# Editing a nanobody against an archaeal hydrogenase

The target is hydrogenase from Archaea, possibly a single domain of it.

Target sequence: MCIAAPAKIVEINDNIATCDFGGVKQEAKLDLVEADIGSYVLIHSGYAIEVLTEEAAKESLNAWNELLEELENE

Starting nanobody, with each chain numbered sequentially as shown: EVQLVESGGGLVQPGRSLTLSCAASGFTVSRSVMGWYRQAPGKQRELVALIFLDLTAYADSVKGRFTISRDNAKNSIYLQMNSLRPEDTALYYCAKIKFVNIFEASGEADYWGQGTQVTVSS

Computed backbone of the complex, before any changes:
């Protein structure tokens, strides 16, 4: 099961972003979007698929964390 | 009741490998954000690896050397630690992460194991 996760770009090298997700990092390819250091993105299958505003990132993160709570109760 | 039981720690020489295991009960690891934290004496506990569904992520200090994995049938997670260094010496905790905060670069865990000691020394 793959779902898109919100993350923050902290470094870019040759169109590959290093993205922070809660203090740990994963890489995402930027082939599909235009994003800079400090941008929030949704990551799916190793690609940044959408650039988010800070407000949209908050909403995405809240939804993501609410999903975790919902799964826990099932 | 939620329980997390770590095992696999020990004393090893630099450059060697260890595999840590964490058996969980009271919840399903495949539907949870799970992580490994470590705490060295006099230092704050730090998140070193995280797994949720297909997502894996690592602290810079362990990237390329540590691999987190999950076995859903055993309701367990693992940390394969290769190329161990003295600075990896710490008490390692399996944790269930409740919240992730990408704005503060942090994760918040609500359940922890007792920890397993890893000591890397000549």
């Amino acid at each position: 099961m793959c779902i898109a996760a919100p993350a923050k770009i902290v470094e870019i090298n040759d169109n590959i972003a290093t993205c922070d997700f809660g203090g740990v990092k994963q890489e995402a390819k930027l082939d599909l979007v235009e994003a800079d250091i400090g941008s929030y993105v949704l990551i799916h299958s190793g690609y940044a698929i959408e650039v988010l505003t800070e407000e949209a990132a908050k909403e995405s993160l809240n939804a993501w964390n609410e999903l975790l709570e919902e799964l826990e109760n099932e | 009741e939620v329980q997390l039981v770590e095992s696999g720690g020990g004393l090893v020489q630099p450059g060697r490998s260890l595999t840590l295991s964490c058996a969980a009960s009271g919840f399903t690891v495949s539907r949870s954000v799970m992580g490994w934290y470590r705490q060295a004496p006099g230092k704050q506990r730090e998140l070193v690896a995280l797994i949720f569904l297909d997502l894996t992520a690592y602290a810079d200090s362990v990237k390329g050397r540590f691999t987190i994995s999950r076995d859903n049938a055993k309701n367990s997670i693992y940390l394969q630690m290769n190329s161990l260094r003295p600075e990896d010496t710490a008490l390692y905790y399996c944790a269930k992460i409740k919240f992730v905060n990408i704005f503060e670069a942090s994760g918040e865990a609500d359940y922890w194991g007792q920890g397993t000691q890893v000591t890397v020394s000549s």

All structures and binding outcomes here are computed predictions, not measurements.

## Arg31Asp

The binder bearing Arg31Asp is predicted to engage the target less tightly than the parent (the best design so far, here the starting one). In the binder's CDR1 loop, Arg31 rests against target Leu71 and forms a salt bridge with target Glu74. The variant has no reliable pose, but a shorter, negative side chain would probably lose that reach and repel the glutamate.

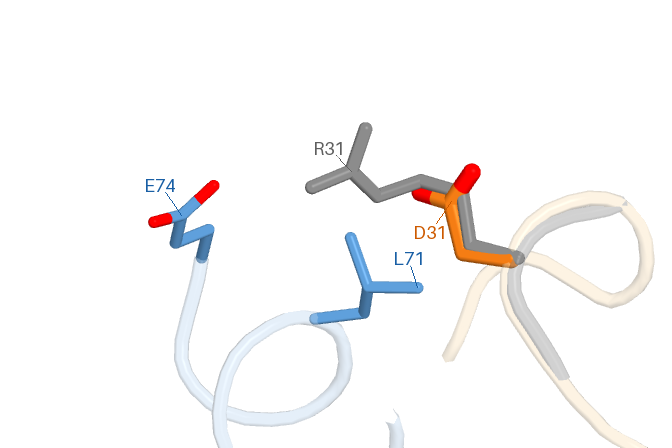
Arg31Asp laid onto the parent's pose, with the old side chain gray, the new one orange, and target Leu71 and Glu74 blue. Throughout, dashed lines are the polar contacts of just the one model drawn; the discussion ignores those that don't recur across predictions.

## Leu50Trp

The predicted consequence of Leu50Trp is weakened binding. The parent's Leu50, in CDR2, sits on a hydrophobic patch formed by target Phe21 and Val24. Tryptophan is also hydrophobic, but its double ring may be too bulky here, and the binder's placement becomes uncertain.

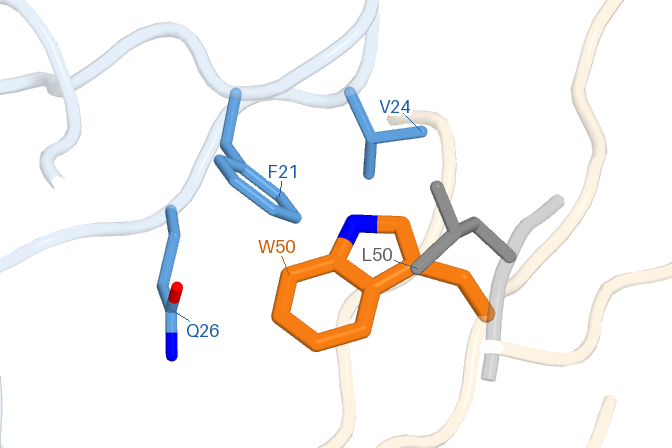
Leu50Trp with target Phe21, Val24 and Gln26.

## Arg31Met

According to the prediction, the Arg31Met variant binds worse than the parent. Methionine could in principle still lie against target Leu71, but it has no charge to offer target Glu74. Arginine's polar tip may therefore matter, though there is no dependable pose to confirm it.

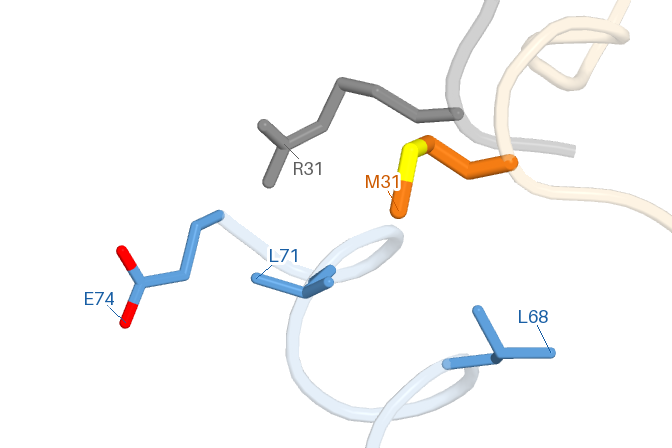
Arg31Met with target Leu68, Leu71 and Glu74.

## Leu50Tyr

The model says Leu50Tyr weakens the interface. Tyrosine would bring a rigid ring and a hydroxyl to the spot where leucine meets target Phe21 and Val24. Its contacts are unresolved, but as with tryptophan, a poor fit is plausible.

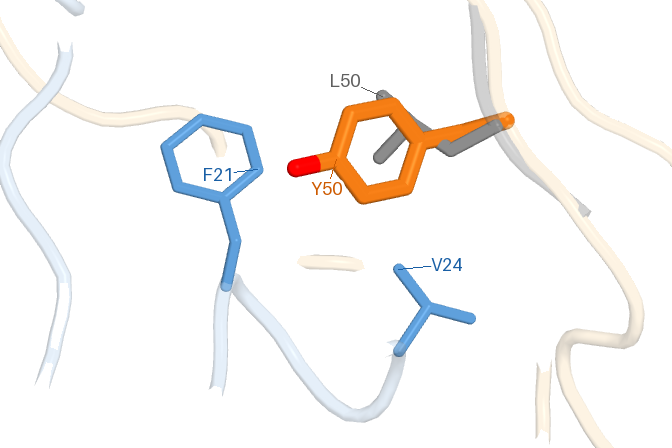
Leu50Tyr laid onto the parent's pose, with target Phe21 and Val24.

## Ala57Ser

With Ala57Ser, the binder is expected to hold the target less tightly than the parent does. The binder's Ala57, in CDR2, nestles against target Val24 and Lys25. The variant cannot be placed with confidence, but serine's hydroxyl may be costly to bury where a methyl group sat.

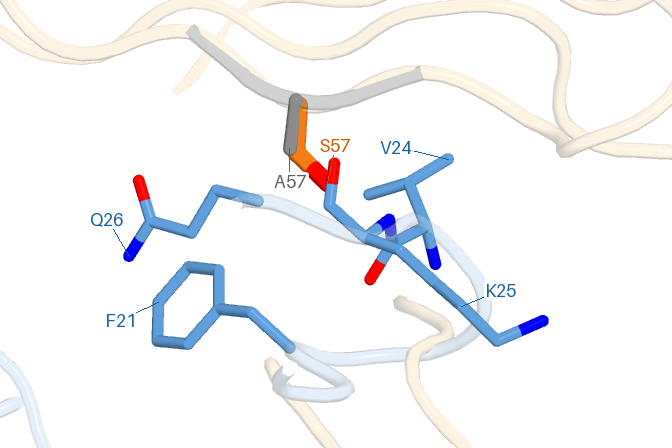
Ala57Ser laid onto the parent's pose, with target Phe21, Val24, Lys25 and Gln26.

## Ala105Tyr

For Ala105Tyr, the computed consequence is weaker binding. Ala105, in the binder's CDR3, shares a backbone hydrogen bond with target Gly23. A large ring might obstruct this close approach of the main chains, although the variant's pose is too uncertain to tell.

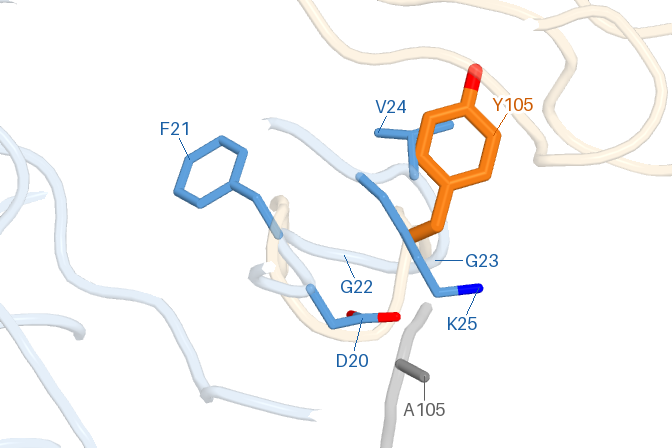
Ala105Tyr laid onto the parent's pose, with target Asp20 through Lys25.

## Val33Leu

The prediction has the Val33Leu variant binding better than the parent. Both side chains at this CDR1 position contact Trp64 and Leu68 on a target helix, and leucine's extra carbon may fill that hydrophobic space more fully.

Elsewhere, the binder's Arg31 trades its salt bridge with target Glu74 for a hydrogen bond to the backbone of target Leu71, and the binder's Ala105 loses its bond to target Gly23. This design becomes the parent.

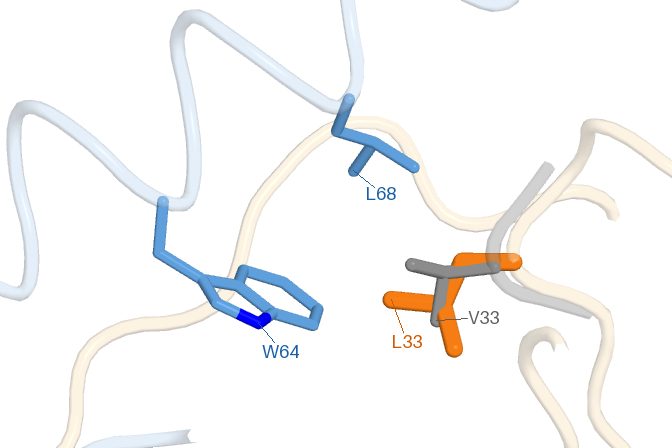
Val33Leu with target Trp64 and Leu68.

## Ala105Leu

In the model, Ala105Leu greatly weakens the interface. The parent's Ala105 now only grazes target Asp20, Gly22 and Gly23, yet leucine leaves the binder without a convincing pose. Taken with the tyrosine result, this suggests little room for a large side chain.

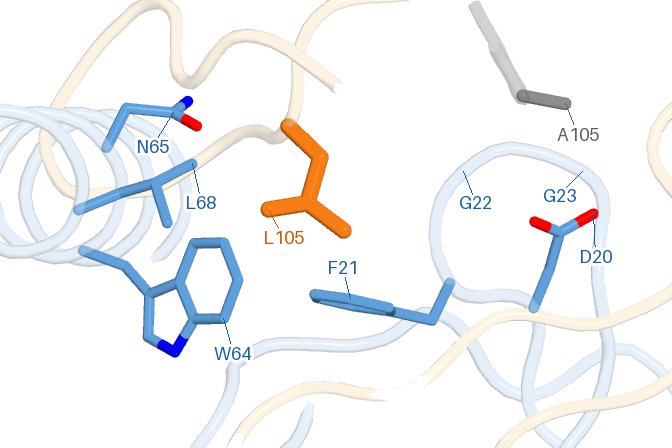
Ala105Leu laid onto the parent's pose, with target Asp20 through Gly23, Trp64, Asn65 and Leu68.

## Leu53Arg

The binder carrying Leu53Arg is predicted to engage the target far less tightly than the parent. Leu53, in CDR2, leans on Met1 and Ile3 at the target's N-terminus. No trustworthy pose emerges for the variant, but these greasy side chains would presumably be poor company for a charge.

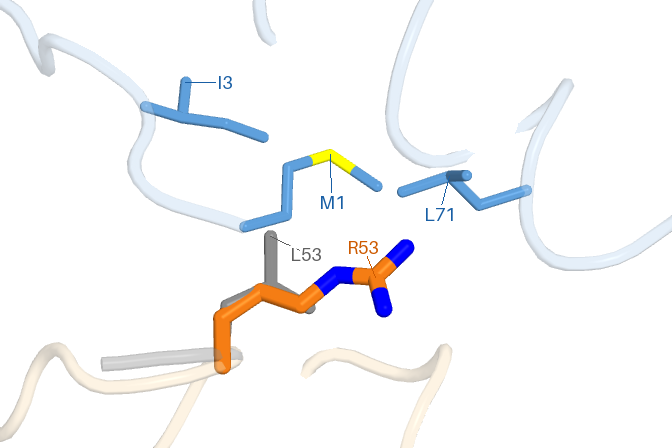
Leu53Arg laid onto the parent's pose, with target Met1, Ile3 and Leu71.

## Ile102Thr

The expected result of Ile102Thr is weakened binding. From CDR3, Ile102 fits among target Pro6, Ala7, Phe21, Tyr40 and Leu61. The smaller, more polar threonine only skims this cluster and no longer reaches Tyr40, so lost hydrophobic packing is the likely cause. The binder's Arg31 also switches from a hydrogen bond with the backbone of target Glu74 to a salt bridge with that residue.

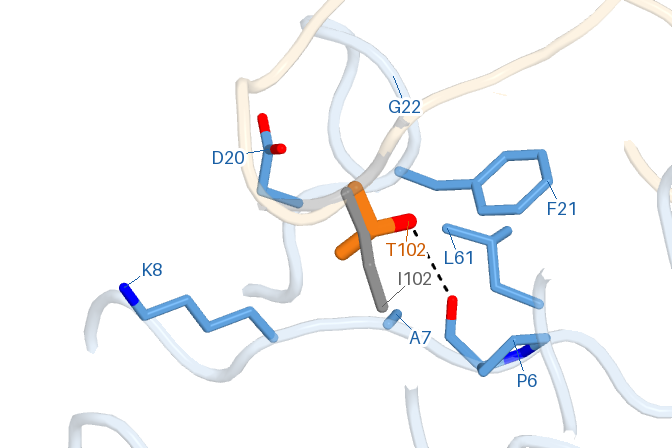
Ile102Thr with target residues including Pro6, Ala7, Phe21 and Leu61.

## Leu50Val

By the prediction, the Leu50Val variant binds far worse than the parent. Valine keeps the hydrophobic character, but it is shorter and branches closer to the backbone. It may fall short of target Phe21 and Val24, though its contacts cannot be established.

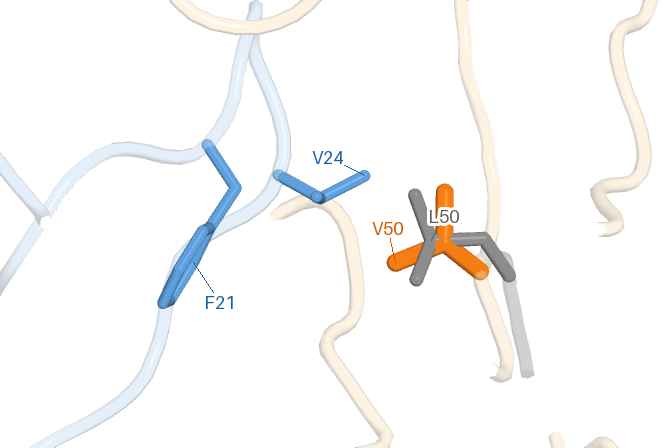
Leu50Val with target Phe21 and Val24.

## Leu50Asn

The model says Leu50Asn sharply weakens the interface. Asparagine roughly resembles leucine in shape but would present a polar amide to target Phe21 and Val24, and again the pose is unreliable. With larger, smaller and polar replacements all faring worse, the patch appears to need both leucine's shape and its hydrophobicity.

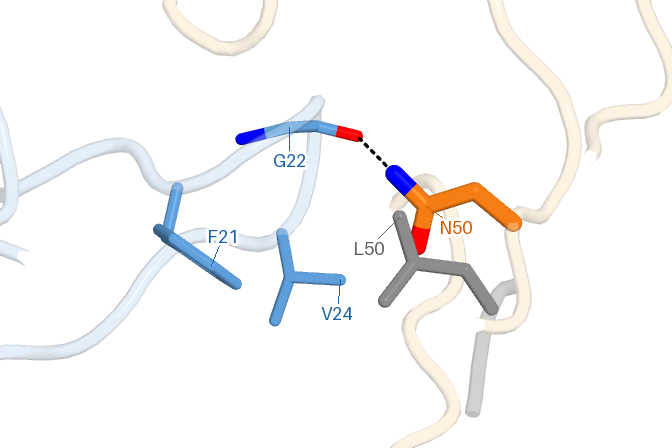
Leu50Asn with target Phe21, Gly22 and Val24.

## Gly107Ala

The binder bearing Gly107Ala is predicted to engage the target far more tightly than the parent. This CDR3 residue only brushes target Gly22 before and after the edit. The binder's Arg31 swaps its bond to the backbone of target Glu74 for a salt bridge, but that also happens with Ile102Thr.

The contacts therefore do not explain so large a gain. One possibility is that alanine, being less flexible than glycine, steadies the loop. Val33Leu/Gly107Ala becomes the parent.

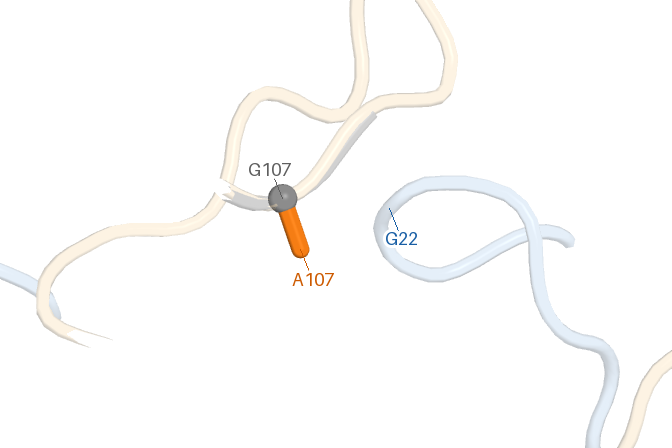
Gly107Ala with target Gly22.

## Phe99Lys

The modelled consequence of Phe99Lys is strengthened binding. Phe99, in CDR3, lies against target Asn65, whereas lysine makes only glancing contact with target Asn65 and Leu68. Lighter contact does not account for the improvement, though a flexible, charged residue may suit a partly exposed spot better than an aromatic ring. The edit is carried into the parent.

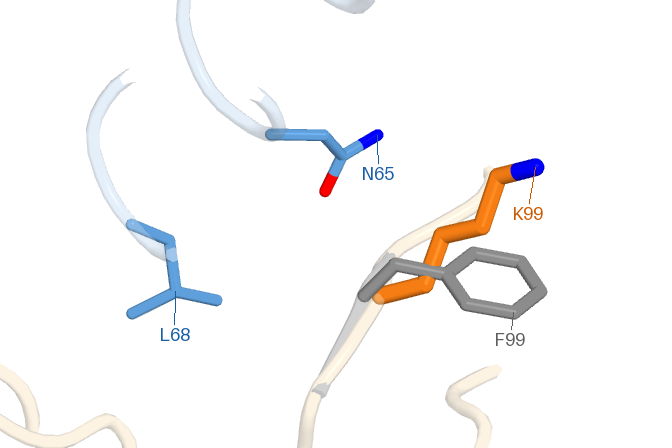
Phe99Lys with target Asn65 and Leu68.

## Lys96Arg

According to the prediction, the Lys96Arg variant binds about as well as the parent. Lys96, in CDR3, presses against target Glu72 and forms a salt bridge with it. Arginine keeps the contact without the bridge, so a nearby positive charge may be enough. The parent retains lysine.

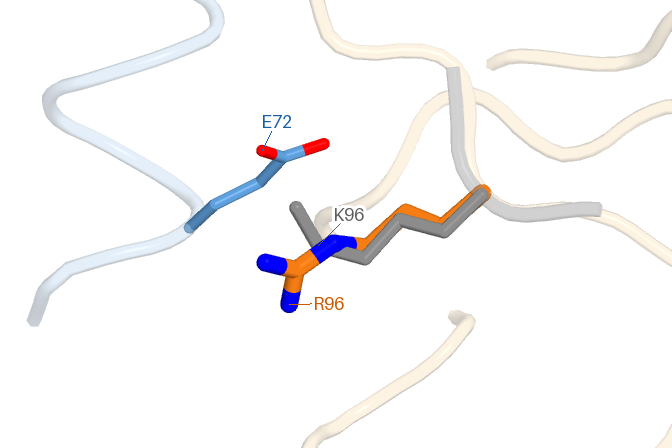
Lys96Arg with target Glu72.

## Ser106Tyr

In the model, Ser106Tyr leaves the interface about as strong as the parent's. Serine and tyrosine alike make only faint contact with target Gly22 and Gly23 from this CDR3 position, which suggests the ring finds room but little to grip. The edit is not kept.

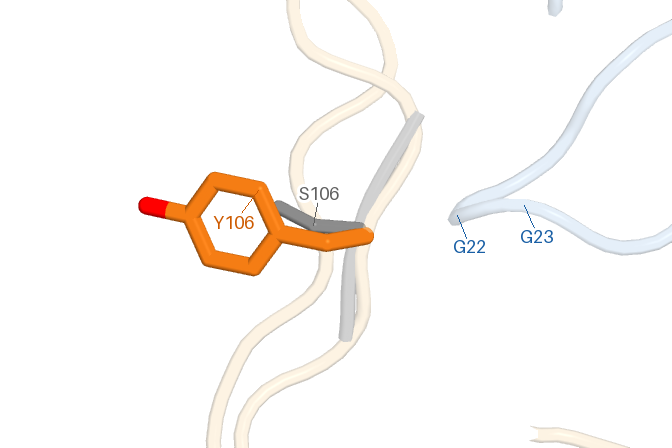
Ser106Tyr with target Gly22 and Gly23.

## Ser32Gln

The binder with Ser32Gln is expected to engage the target about as tightly as the parent. Ser32, in CDR1, is at the edge of contact with target Leu68 and Glu72, while the longer glutamine hydrogen-bonds to the backbone of target Leu71. That bond may only repay the cost of ordering and desolvating the side chain. The parent is unchanged.

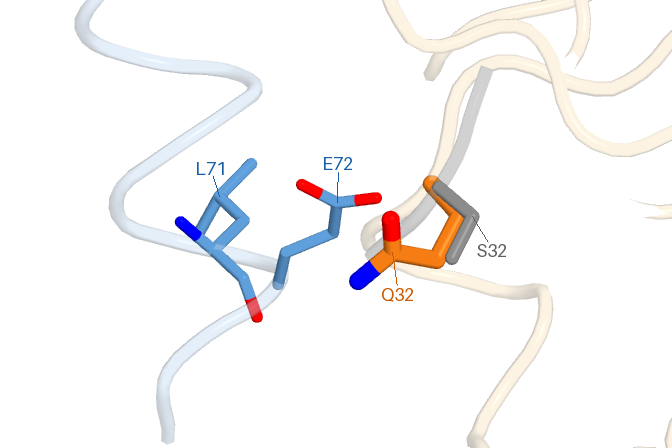
Ser32Gln with target Leu71 and Glu72.

## Val33Leu/Phe99Lys/Gly107Ala

The best design overall is Val33Leu/Phe99Lys/Gly107Ala. It is predicted to bind far better than the starting nanobody, and its interface is modelled with confidence.

Final sequence: EVQLVESGGGLVQPGRSLTLSCAASGFTVSRSLMGWYRQAPGKQRELVALIFLDLTAYADSVKGRFTISRDNAKNSIYLQMNSLRPEDTALYYCAKIKKVNIFEASAEADYWGQGTQVTVSS

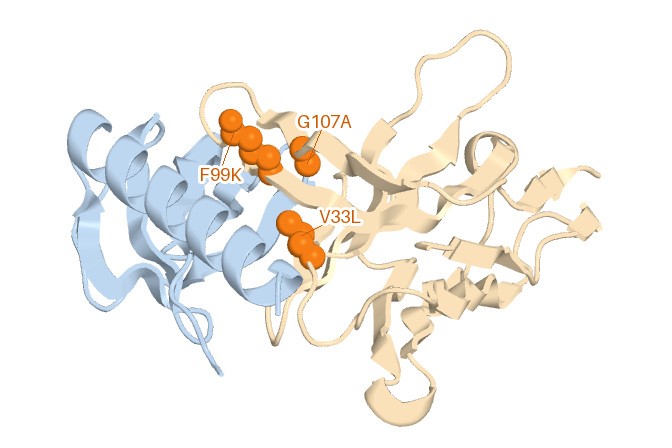
The whole final complex, with the target pale blue, the binder pale orange, and the Val33Leu/Phe99Lys/Gly107Ala side chains as orange spheres.

## What this target wants from a binder

The predictions favor well-fitted hydrophobic side chains at the core: Leu50 against target Phe21 and Val24, Ile102 in the cluster around target Phe21 and Tyr40, Leu53 by target Ile3, and leucine over valine at position 33, by target Leu68. The binder's Phe52 and Phe103 add aromatic packing, around target Trp64 and Tyr40 respectively, though no edit tests them.

Along target Gly22 through Lys25, they favor small residues, with alanine at binder positions 57, 105 and 107. The main chains meet here: in the final model, binder Tyr58 hydrogen-bonds to target Lys25, and binder Ala107 to target Gly22, as glycine does in the starting design.

Among the binder's charged residues, they favor arginine at 31 and lysine over phenylalanine at 99, and accept lysine or arginine at 96, opposite target Glu72. Framework residues Asp60 and Lys63, also untested, form salt bridges with target Lys25 and Glu27.

The predictions argue against polar replacements at binder positions 50, 53, 57 and 102, resizing Leu50, adding bulk at 105 and removing the positive charge at 31. An extra ring at 106 or hydrogen bond at 32 brings no clear predicted benefit.